# An antibody Fv against a Pseudomonas addiction module antidote protein

A lone glycine between two helices marks one side of this site on an addiction module antidote protein from an unclassified Pseudomonas. The other side is a stretch of helix and loop rich in aspartate.

Target sequence, possibly one domain of the protein: MKVKEEFKPYDVLDYLDTPEDMAGYLDACLKEDQGDGVLVLKALGNIARAHGMTQISQDMGMDMDSLSKALSNEGNPDLETIMKVIKALGLKLHATT

Starting Fv: VH: EVQLVESGGGLVQPGGSLRLSCAASGFNIIDFIIHWVRQAPGKGLEWVASINPEDDDTYYADSVKGRFTISADTSKNTAYLQMNSLRAEDTAVYYCARSKLHDDDKTPRYLRYWGQGTLVTVSS VL: DIQMTQSPSSLSASVGDRVTITCRASQDISDYLAWYQQKPGKAPKLLIYSADRLRSGVPSRFSGSRSGTDFTLTISSLQPEDFATYYCQQAVDDSYELTFGQGTKVEIK

Here is the predicted structure of the unmutated complex.
């Protein structure tokens, strides 16, 4: 139940506080993604904004304009960029069957 | 680790000046809103000032307007509170705190991370 | 300006008691309200945001609720480590001001 729908749209950034919150959110989006990466890219963008876009830009050595474009809803980042973002966020991917 | 460390507190006479520093580590202050909150001995919390370091927008409580100036130096990852014309009622522990910054300026200001505070005593 | 009226100013309770603290906003603030816990000599810690959402790591005995402009912090079974002062804070972005309630000191008898 989304308490904020009565007055304001739900804003996921409000609850992405700790690394555990961010990891749980990414896991949920990986589970629900239809296989096209749309939800995963949206999740990475939201997590990056909650973490701090400037900090990620500095950690990756990627300029802010390029990072922002790559993580936008219209972005199409390559696998290297995605893996570098995940690493900069302090997250690790783990595969299960 | 996200960490905020205040410094610069001390004893000062009424009418004097003091500058507080809030050194941030584990994050870049340009990505967040920085706040000063004070607490007089035995009293409650009182918001003092806020800054959005990205555009240097600043906001002040009425009790400090014209006397205090909040600023940020993003190259040093540090926020400051310049306190002028100090009064006895400014005696307090001063905390810096961080809240999230949203692109659309409609961010609720939940103070998720706080420093340990620095004591300012204004006394003759 | 939004004012936050917090009550009671202090209370005494025994371990295991249910404790309720209230905060009233002078105007509609939606669910943009936070609760903080502060122990002596320490900085405040955020417990609850958005009126009823527990921050990660906060024990489940803490809960928040909203009815109109009245907000409630409840501790379902008070523990010795819950001896502290609690503050509400309106977080409405429109005013850019942050306003705290006056605080509630919870003393364990």
């Amino acid at each position: 139940m989304k308490v904020k729908e009565e007055f304001k749209p739900y804003d996921v950034l409000d609850y992405l506080d700790t690394p555990e919150d961010m990891a749980g959110y990414l896991d949920a989006c990986l589970k629900e993604d239809q296989g096209d990466g749309v939800l995963v890219l949206k999740a990475l963008g939201n997590i990056a904004r909650a973490h701090g876009m400037t900090q990620i830009s500095q950690d990756m050595g990627m300029d802010m304009d390029s990072l922002s474009k790559a993580l936008s809803n219209e972005g199409n980042p390559d696998l290297e960029t995605i893996m570098k973002v995940i690493k900069a966020l302090g997250l690790k991917l783990h595969a299960t069957t | 680790e996200v960490q905020l460390v205040e410094s610069g507190g001390g004893l000062v006479q009424p009418g004097g000046s003091l500058r507080l520093s809030c050194a941030a580590s584990g994050f870049n202050i340009i990505d967040f809103i920085i706040h000063w909150v004070r607490q007089a001995p035995g009293k409650g919390l009182e918001w003092v000032a806020s800054i959005n370091p990205e555009d240097d927008d600043t906001y002040y409580a009425d009790s400090v307007k014209g006397r205090f100036t909040i600023s940020a130096d993003t190259s040093k990852n540090t926020a400051y509170l310049q306190m002028n014309s100090l009064r006895a009622e400014d005696t307090a522990v001063y905390y810096c705190a961080r809240s999230k910054l949203h692109d659309d300026d409609k961010t609720p200001r939940y103070l998720r991370y706080w420093g340990q505070g620095t004591l300012v005593t204004v006394s003759s | 300006d939004i004012q936050m009226t917090q009550s009671p100013s202090s209370l005494s309770a025994s371990v295991g008691d249910r404790v309720t603290i209230t905060c009233r906003a002078s105007q509609d603030i939606s669910d943009y309200l936070a609760w903080y816990q502060q122990k002596p000599g320490k900085a405040p810690k955020l417990l609850i945001y958005s009126a009823d959402r527990l921050r990660s790591g906060v024990p489940s005995r803490f809960s928040g609720s909203r009815s109109g402009t009245d907000f409630t912090l409840t501790i379902s079974s008070l523990q010795p480590e819950d001896f502290a002062t609690y503050y509400c804070q309106q977080a409405v972005d429109d005013s850019y001001e942050l306003t705290f309630g006056q605080g509630t000191k919870v003393e364990i008898k």

Every structure and outcome here is a prediction, and nothing comes from a binding experiment. Binder residues carry H: (heavy) or L: (light), and target residues have no prefix. Numbering is sequential along each chain and follows no antibody scheme. Each round is built on and compared with the best design so far, and only improvements carry forward.

## The CDR-L1 edge

Round 1 makes L:Ser30Arg, replacing a serine that rests against Phe7. The variant is predicted to bind about as well as the start. The arginine lies near Lys2, a like charge that probably offers it little.

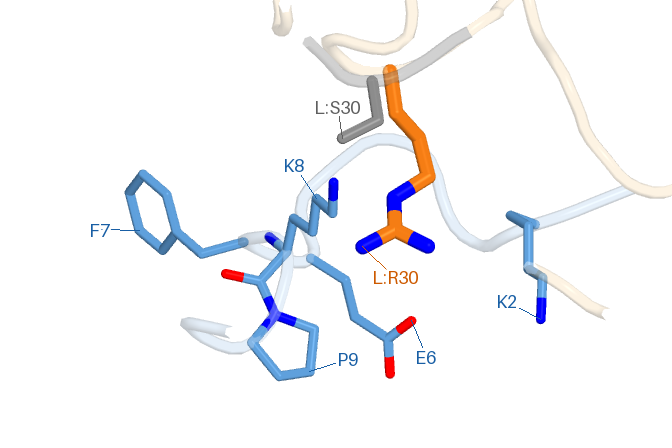
L:Ser30Arg near Lys2 and Phe7, with the old side chain in gray, the new one in orange and target residues in blue. In every panel, a dashed line is a polar contact in that particular model; the description keeps to bonds found in a majority of the models.

Round 2 tries L:Ser30Ile at the same spot beside Phe7. Predicted binding is essentially unchanged. Although hydrophobic, the isoleucine finds no lasting contact with the ring.

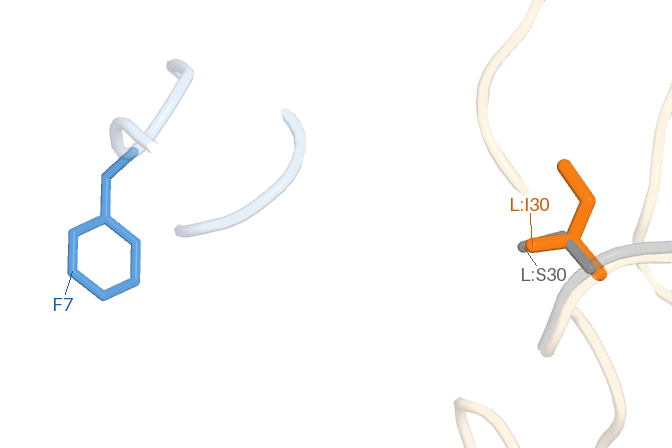
L:Ser30Ile shown with Phe7.

In round 3, L:Asp31Gly removes a side chain that only grazes Lys4. This design is predicted to bind no better and no worse. The glycine has no steady partner, while elsewhere L:Ser56 settles against Thr18. The aspartate seems to contribute little.

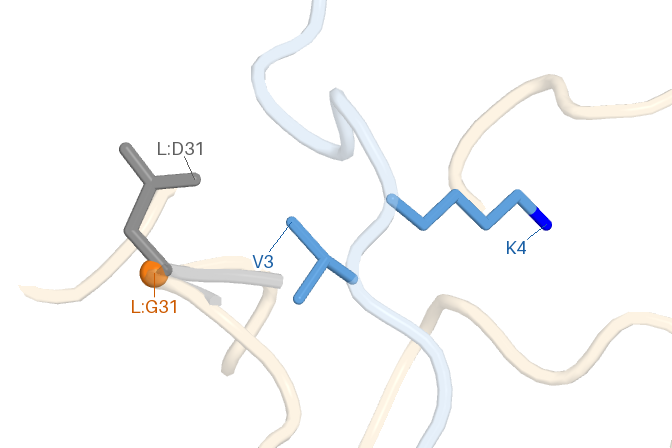
L:Asp31Gly shown with Val3 and Lys4.

## CDR-H1 and the light-chain face

Round 4 combines H:Asp31Glu + L:Tyr49Val. The aspartate sits against Gly52 and Thr54, hydrogen bonding to the Thr54 side chain and the backbone of Thr54 and Gln55. The framework tyrosine lies on Asp14 and Tyr15. The variant is predicted to bind far more weakly. No reliable complex emerges, and this round cannot separate the two replacements.

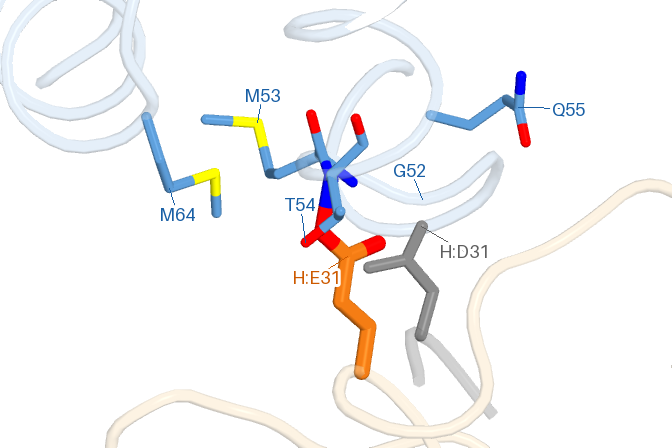
H:Asp31Glu shown with Gly52, Thr54 and Gln55.

Round 5 returns to the serine on Phe7 with L:Ser30Pro. Binding is predicted to stay level. Proline makes no stable contact, and with three very different substitutes tolerated, the position looks peripheral.

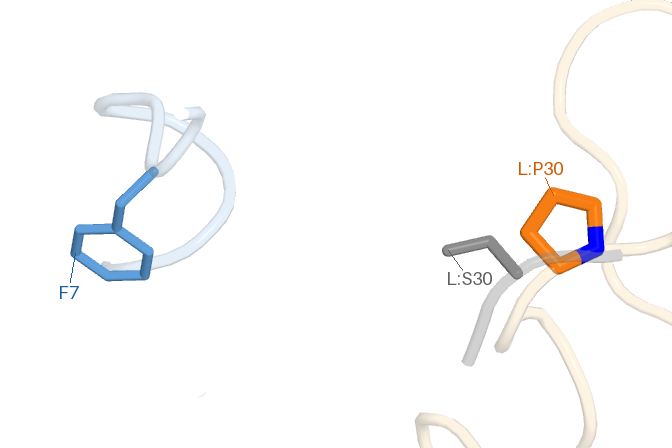
L:Ser30Pro shown with Phe7.

Round 6, H:Lys106Pro + L:Tyr49Val, changes a CDR-H3 lysine with no steady contact and the tyrosine on Asp14 and Tyr15. The result is predicted to bind about as tightly as the start. Proline stays free and valine just brushes Asp14. Elsewhere, H:Phe32 meets Gly52, and H:Asp31 and H:Lys100 gain hydrogen bonds to the backbone of Met53 and Leu13, respectively. Tolerance of valine here points to the glutamate as the problem in round 4.

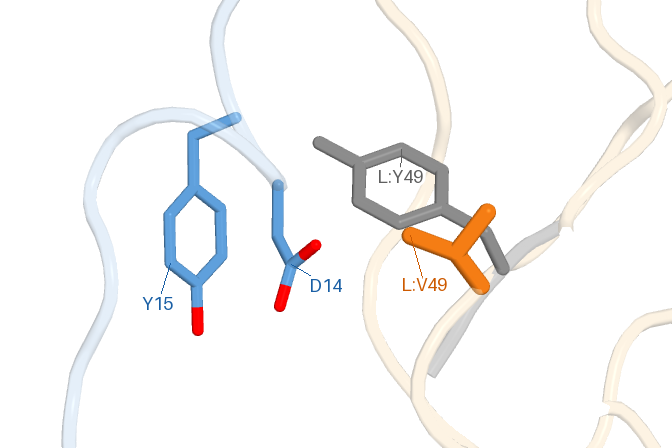
L:Tyr49Val shown with Asp14 and Tyr15.

Round 7 makes H:Asp31Tyr, replacing the aspartate bonded to Thr54 and Gln55. The Fv is predicted to bind far worse, and it cannot be placed with confidence. A small carboxylate suits the exposed backbone amides at the start of a helix, a role a bulky ring probably cannot fill.

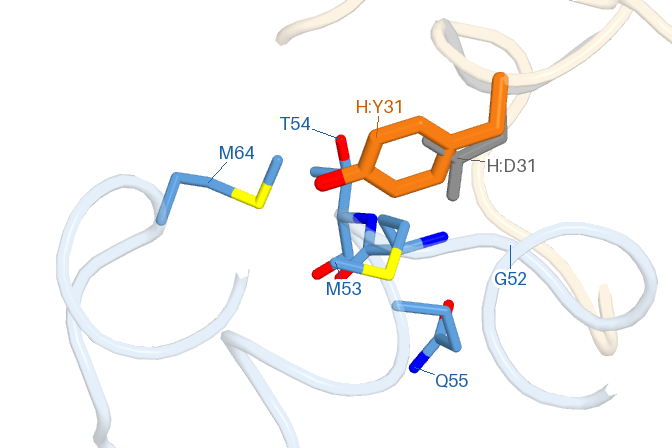
H:Asp31Tyr laid onto the earlier design's pose, with Gly52, Thr54 and Gln55.

Round 8 brings H:Tyr113Leu + L:Tyr49Phe. The first tyrosine skims Asp17, and the second covers Asp14 and Tyr15. Little change in binding is predicted. Leucine makes no steady contact, while phenylalanine keeps both neighbours, suggesting the hydroxyl is dispensable. H:Arg112 gains a salt bridge to Asp14, and L:Tyr32 leaves Lys8.

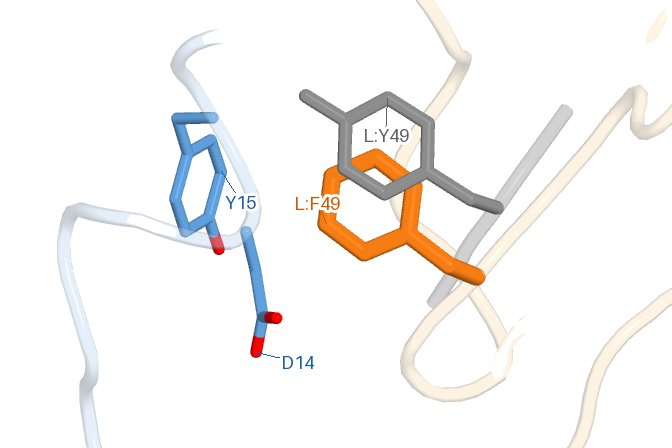
L:Tyr49Phe shown with Asp14 and Tyr15.

In round 9, L:Tyr49Arg + L:Arg55Glu replaces the same ring on Asp14 and Tyr15 and an arginine salt-bridged to Asp17. This design is predicted to bind far more weakly, with no dependable pose. Repulsion between glutamate and Asp17 is plausible, but the new arginine may also contribute.

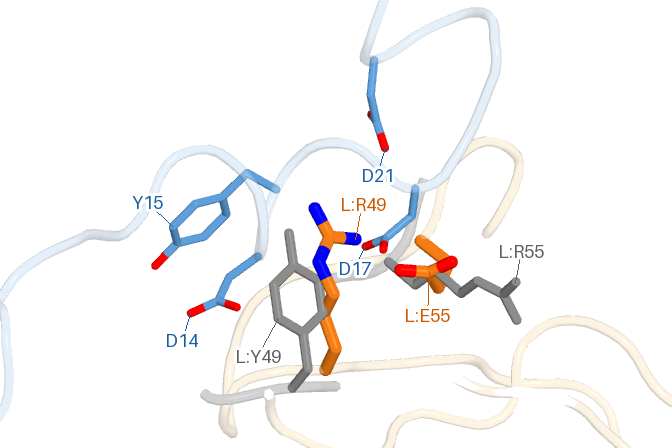
L:Tyr49Arg + L:Arg55Glu shown with Asp14, Tyr15, Asp17 and Asp21.

Round 10 makes L:Arg53Tyr, where the arginine lightly touches Lys2, Val3 and Tyr15. The variant is predicted to bind much as before. Tyrosine lies against Tyr15 and L:Ser56 reaches Thr18, but L:Tyr32 loses Lys8, so gains and losses may cancel. The start remains the best design so far.

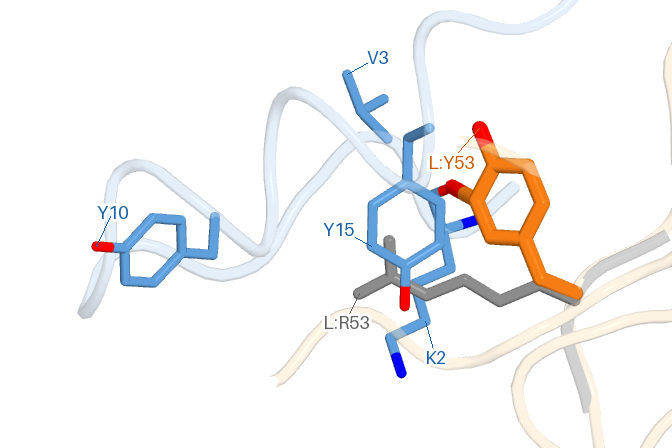
L:Arg53Tyr shown with Lys2, Val3, Tyr10 and Tyr15.

## The Thr54 helix and the binder's loops

Round 11 is H:Asn28Leu + L:Asp93Gly. The asparagine touches Thr54, hydrogen bonds to Gln58 and bonds through its backbone to Gln55. The CDR-L3 aspartate has no steady contact. This variant is predicted to bind better, and both replacements carry forward. The pose shifts, and leucine lies against Thr54 and Gln55. Nonpolar packing may suit this helix face better than exposed hydrogen bonds, though neither replacement is isolated here.

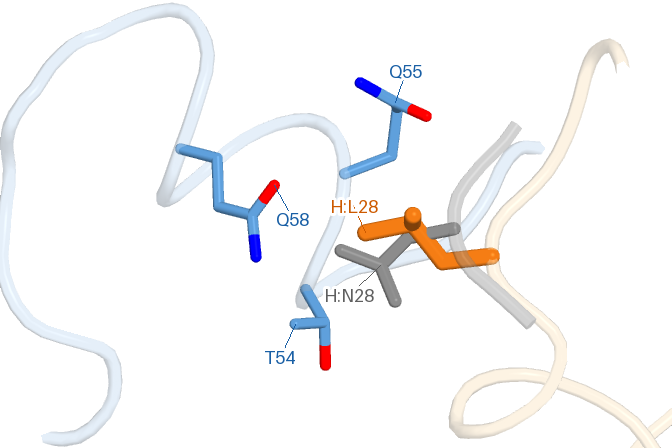
H:Asn28Leu shown with Thr54, Gln55 and Gln58.

In round 12, L:Arg55Phe replaces the arginine paired with Asp17. Predicted binding roughly matches the best design so far. The ring rests on Asp17, and H:Lys100 forms a salt bridge to that aspartate, which may compensate. L:Asp31 also meets Lys8, and L:Tyr49 bonds to the Asp14 backbone.

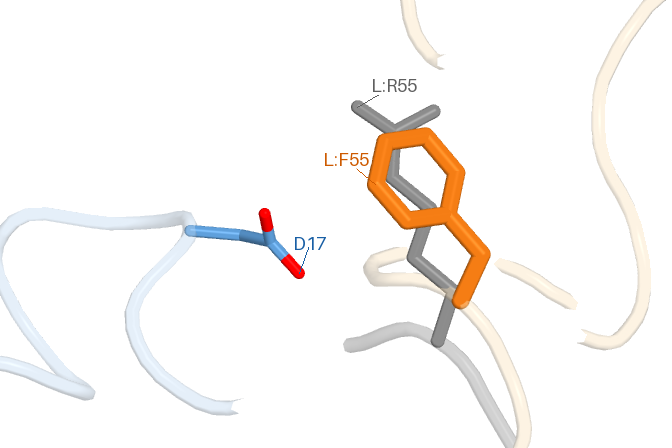
L:Arg55Phe shown with Asp17.

Round 13 tries H:Phe32Leu + H:Thr107Ile. The phenylalanine grazes Ala50 and His51, and the threonine has no lasting contact. The design is predicted to bind far worse and lacks a trustworthy pose. Such sparse contacts do not explain the loss, though either residue might support the shape of its loop.

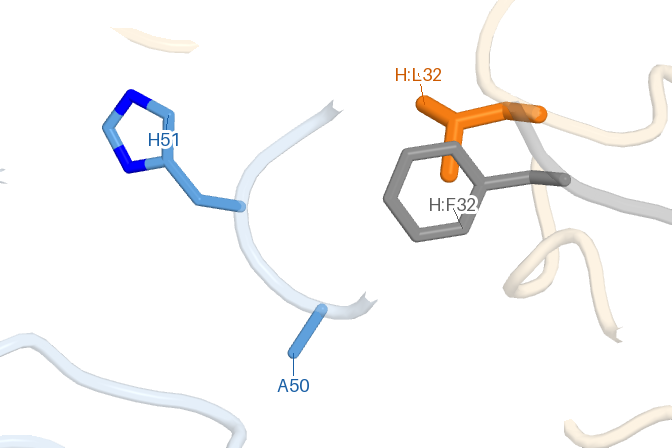
H:Phe32Leu shown with Ala50 and His51.

Round 14, H:Leu28Thr, changes only the leucine on Thr54 and Gln55. With threonine, the Fv is predicted to bind more weakly. The pose moves, and threonine touches Thr54 and hydrogen bonds to Gln55 and Gln58, much as asparagine does in the start. Leucine's packing appears to be worth more than those bonds.

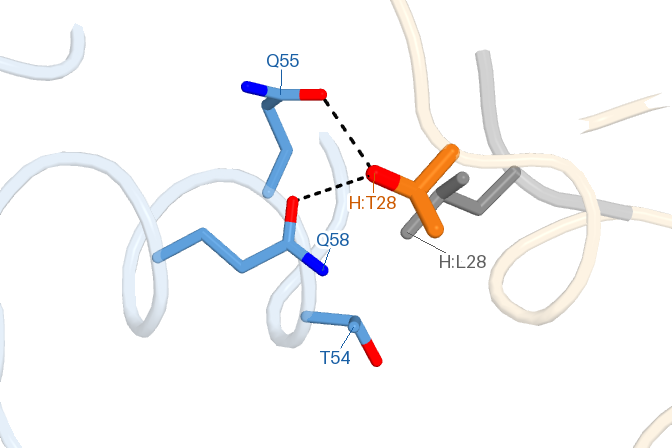
H:Leu28Thr shown with Thr54, Gln55 and Gln58.

Round 15 makes L:Gly93Glu + L:Asp94Pro at positions without steady target contact. It is predicted to bind about equally well. Neither new residue engages the target. The glycine thus seems dispensable, which favors leucine as the source of the gain in round 11.

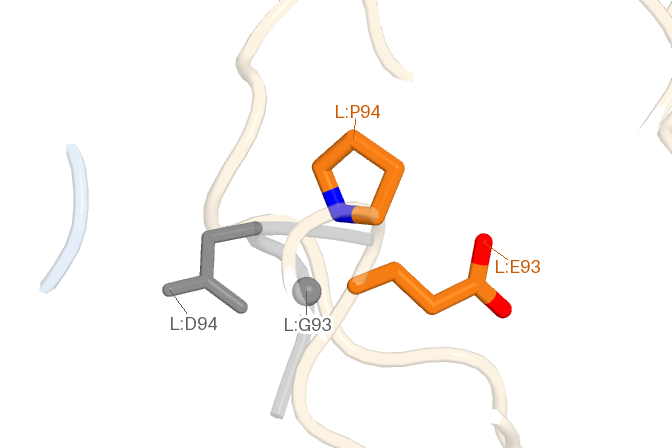
L:Gly93Glu + L:Asp94Pro, with the old binder laid onto the new pose and no target residue close enough to draw.

Round 16 makes H:Asp31Glu alone, at the aspartate held against Gly52, Thr54 and Gln55. The variant is predicted to bind far more weakly, and no convincing complex forms. Since the charge is unchanged, the extra methylene probably spoils the hydrogen-bond geometry.

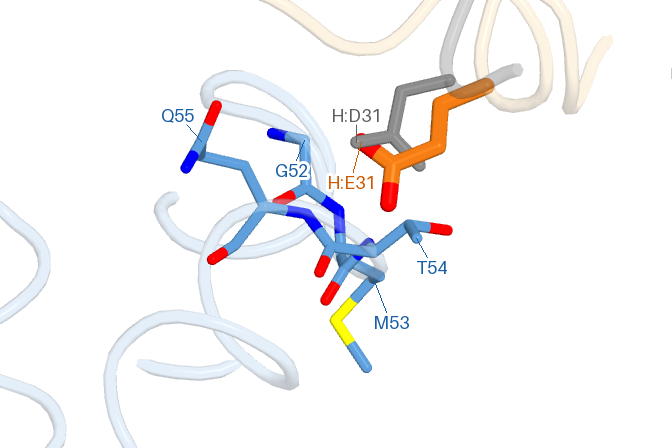
H:Asp31Glu laid onto the earlier design's pose, with Gly52, Met53, Thr54 and Gln55.

## The acidic patch and the N-terminal stretch

Round 17 introduces H:Arg112His. The arginine lies against Asp14 and Asp17, bonding to the backbone of the first and forming a salt bridge with the second. The Fv is predicted to bind more tightly, and the replacement is kept. In a shifted pose, histidine retains the backbone bond and touches Asp17 without the salt bridge. The contacts alone do not explain the gain, but a shorter side chain may let the loop seat better.

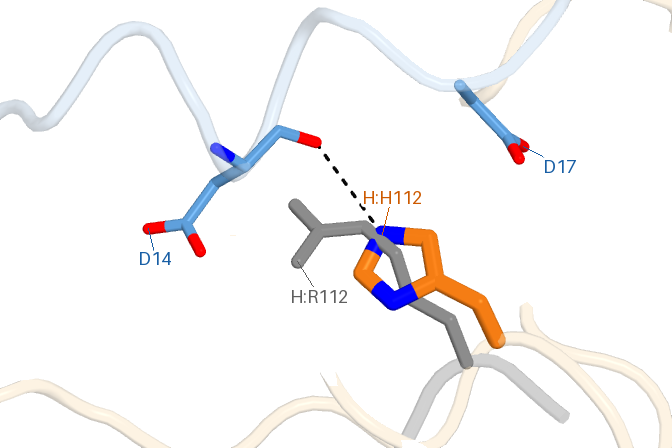
H:Arg112His shown with Asp14 and Asp17.

Round 18 makes L:Tyr32Phe, at a tyrosine that now rests on Pro9. This variant is predicted to bind better and is kept. The phenylalanine has no steady target contact, so the reason is unclear.

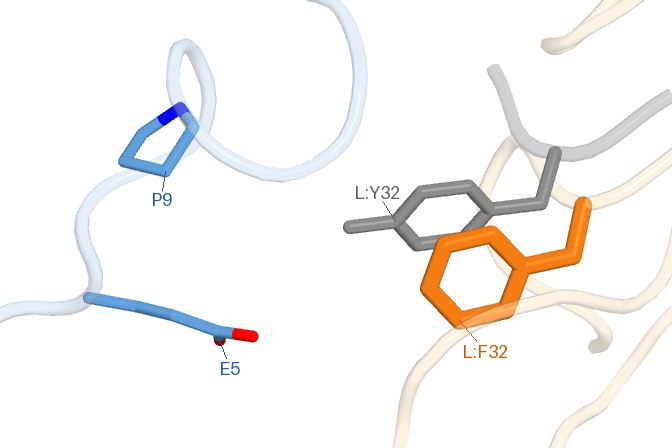
L:Tyr32Phe shown with Glu5 and Pro9.

## The whole interface

The best design overall carries H:Asn28Leu + H:Arg112His + L:Tyr32Phe + L:Asp93Gly. It is predicted to bind far better than the start, with moderate confidence in the modelled interface.

Final Fv: VH: EVQLVESGGGLVQPGGSLRLSCAASGFLIIDFIIHWVRQAPGKGLEWVASINPEDDDTYYADSVKGRFTISADTSKNTAYLQMNSLRAEDTAVYYCARSKLHDDDKTPRYLHYWGQGTLVTVSS VL: DIQMTQSPSSLSASVGDRVTITCRASQDISDFLAWYQQKPGKAPKLLIYSADRLRSGVPSRFSGSRSGTDFTLTISSLQPEDFATYYCQQAVGDSYELTFGQGTKVEIK

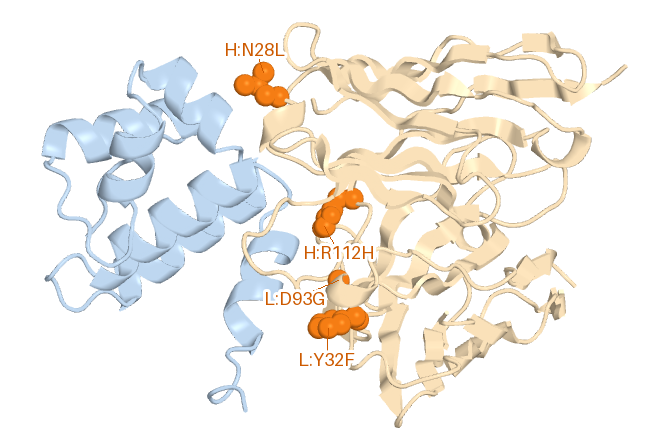
The final complex, with the target in pale blue, the binder in pale orange and side chains that differ from the start as orange spheres.

At the Thr54 helix, the predictions favor H:Asp31 for its short carboxylate and a nonpolar leucine at H:28, with H:Ile30 packing alongside.

At the acidic patch, they favor histidine over arginine at H:112, bonded to the Asp14 backbone. In the final model, H:Lys100 bonds to the backbone of Leu16 and Ala50, L:Tyr49 covers Asp14 and Tyr15, and L:Arg53 and L:Arg55 pair with Asp11 and Asp17, respectively. Those three light-chain positions each tolerate an uncharged substitute. At the edge, phenylalanine is preferred to tyrosine at L:32, while the replacements at L:30 and L:31 matter little.

The predictions argue against a longer or bulkier side chain at H:31 and a small polar one at H:28. They also disfavor L:Tyr49Arg + L:Arg55Glu and H:Phe32Leu + H:Thr107Ile, though the responsible member of each pair is unknown.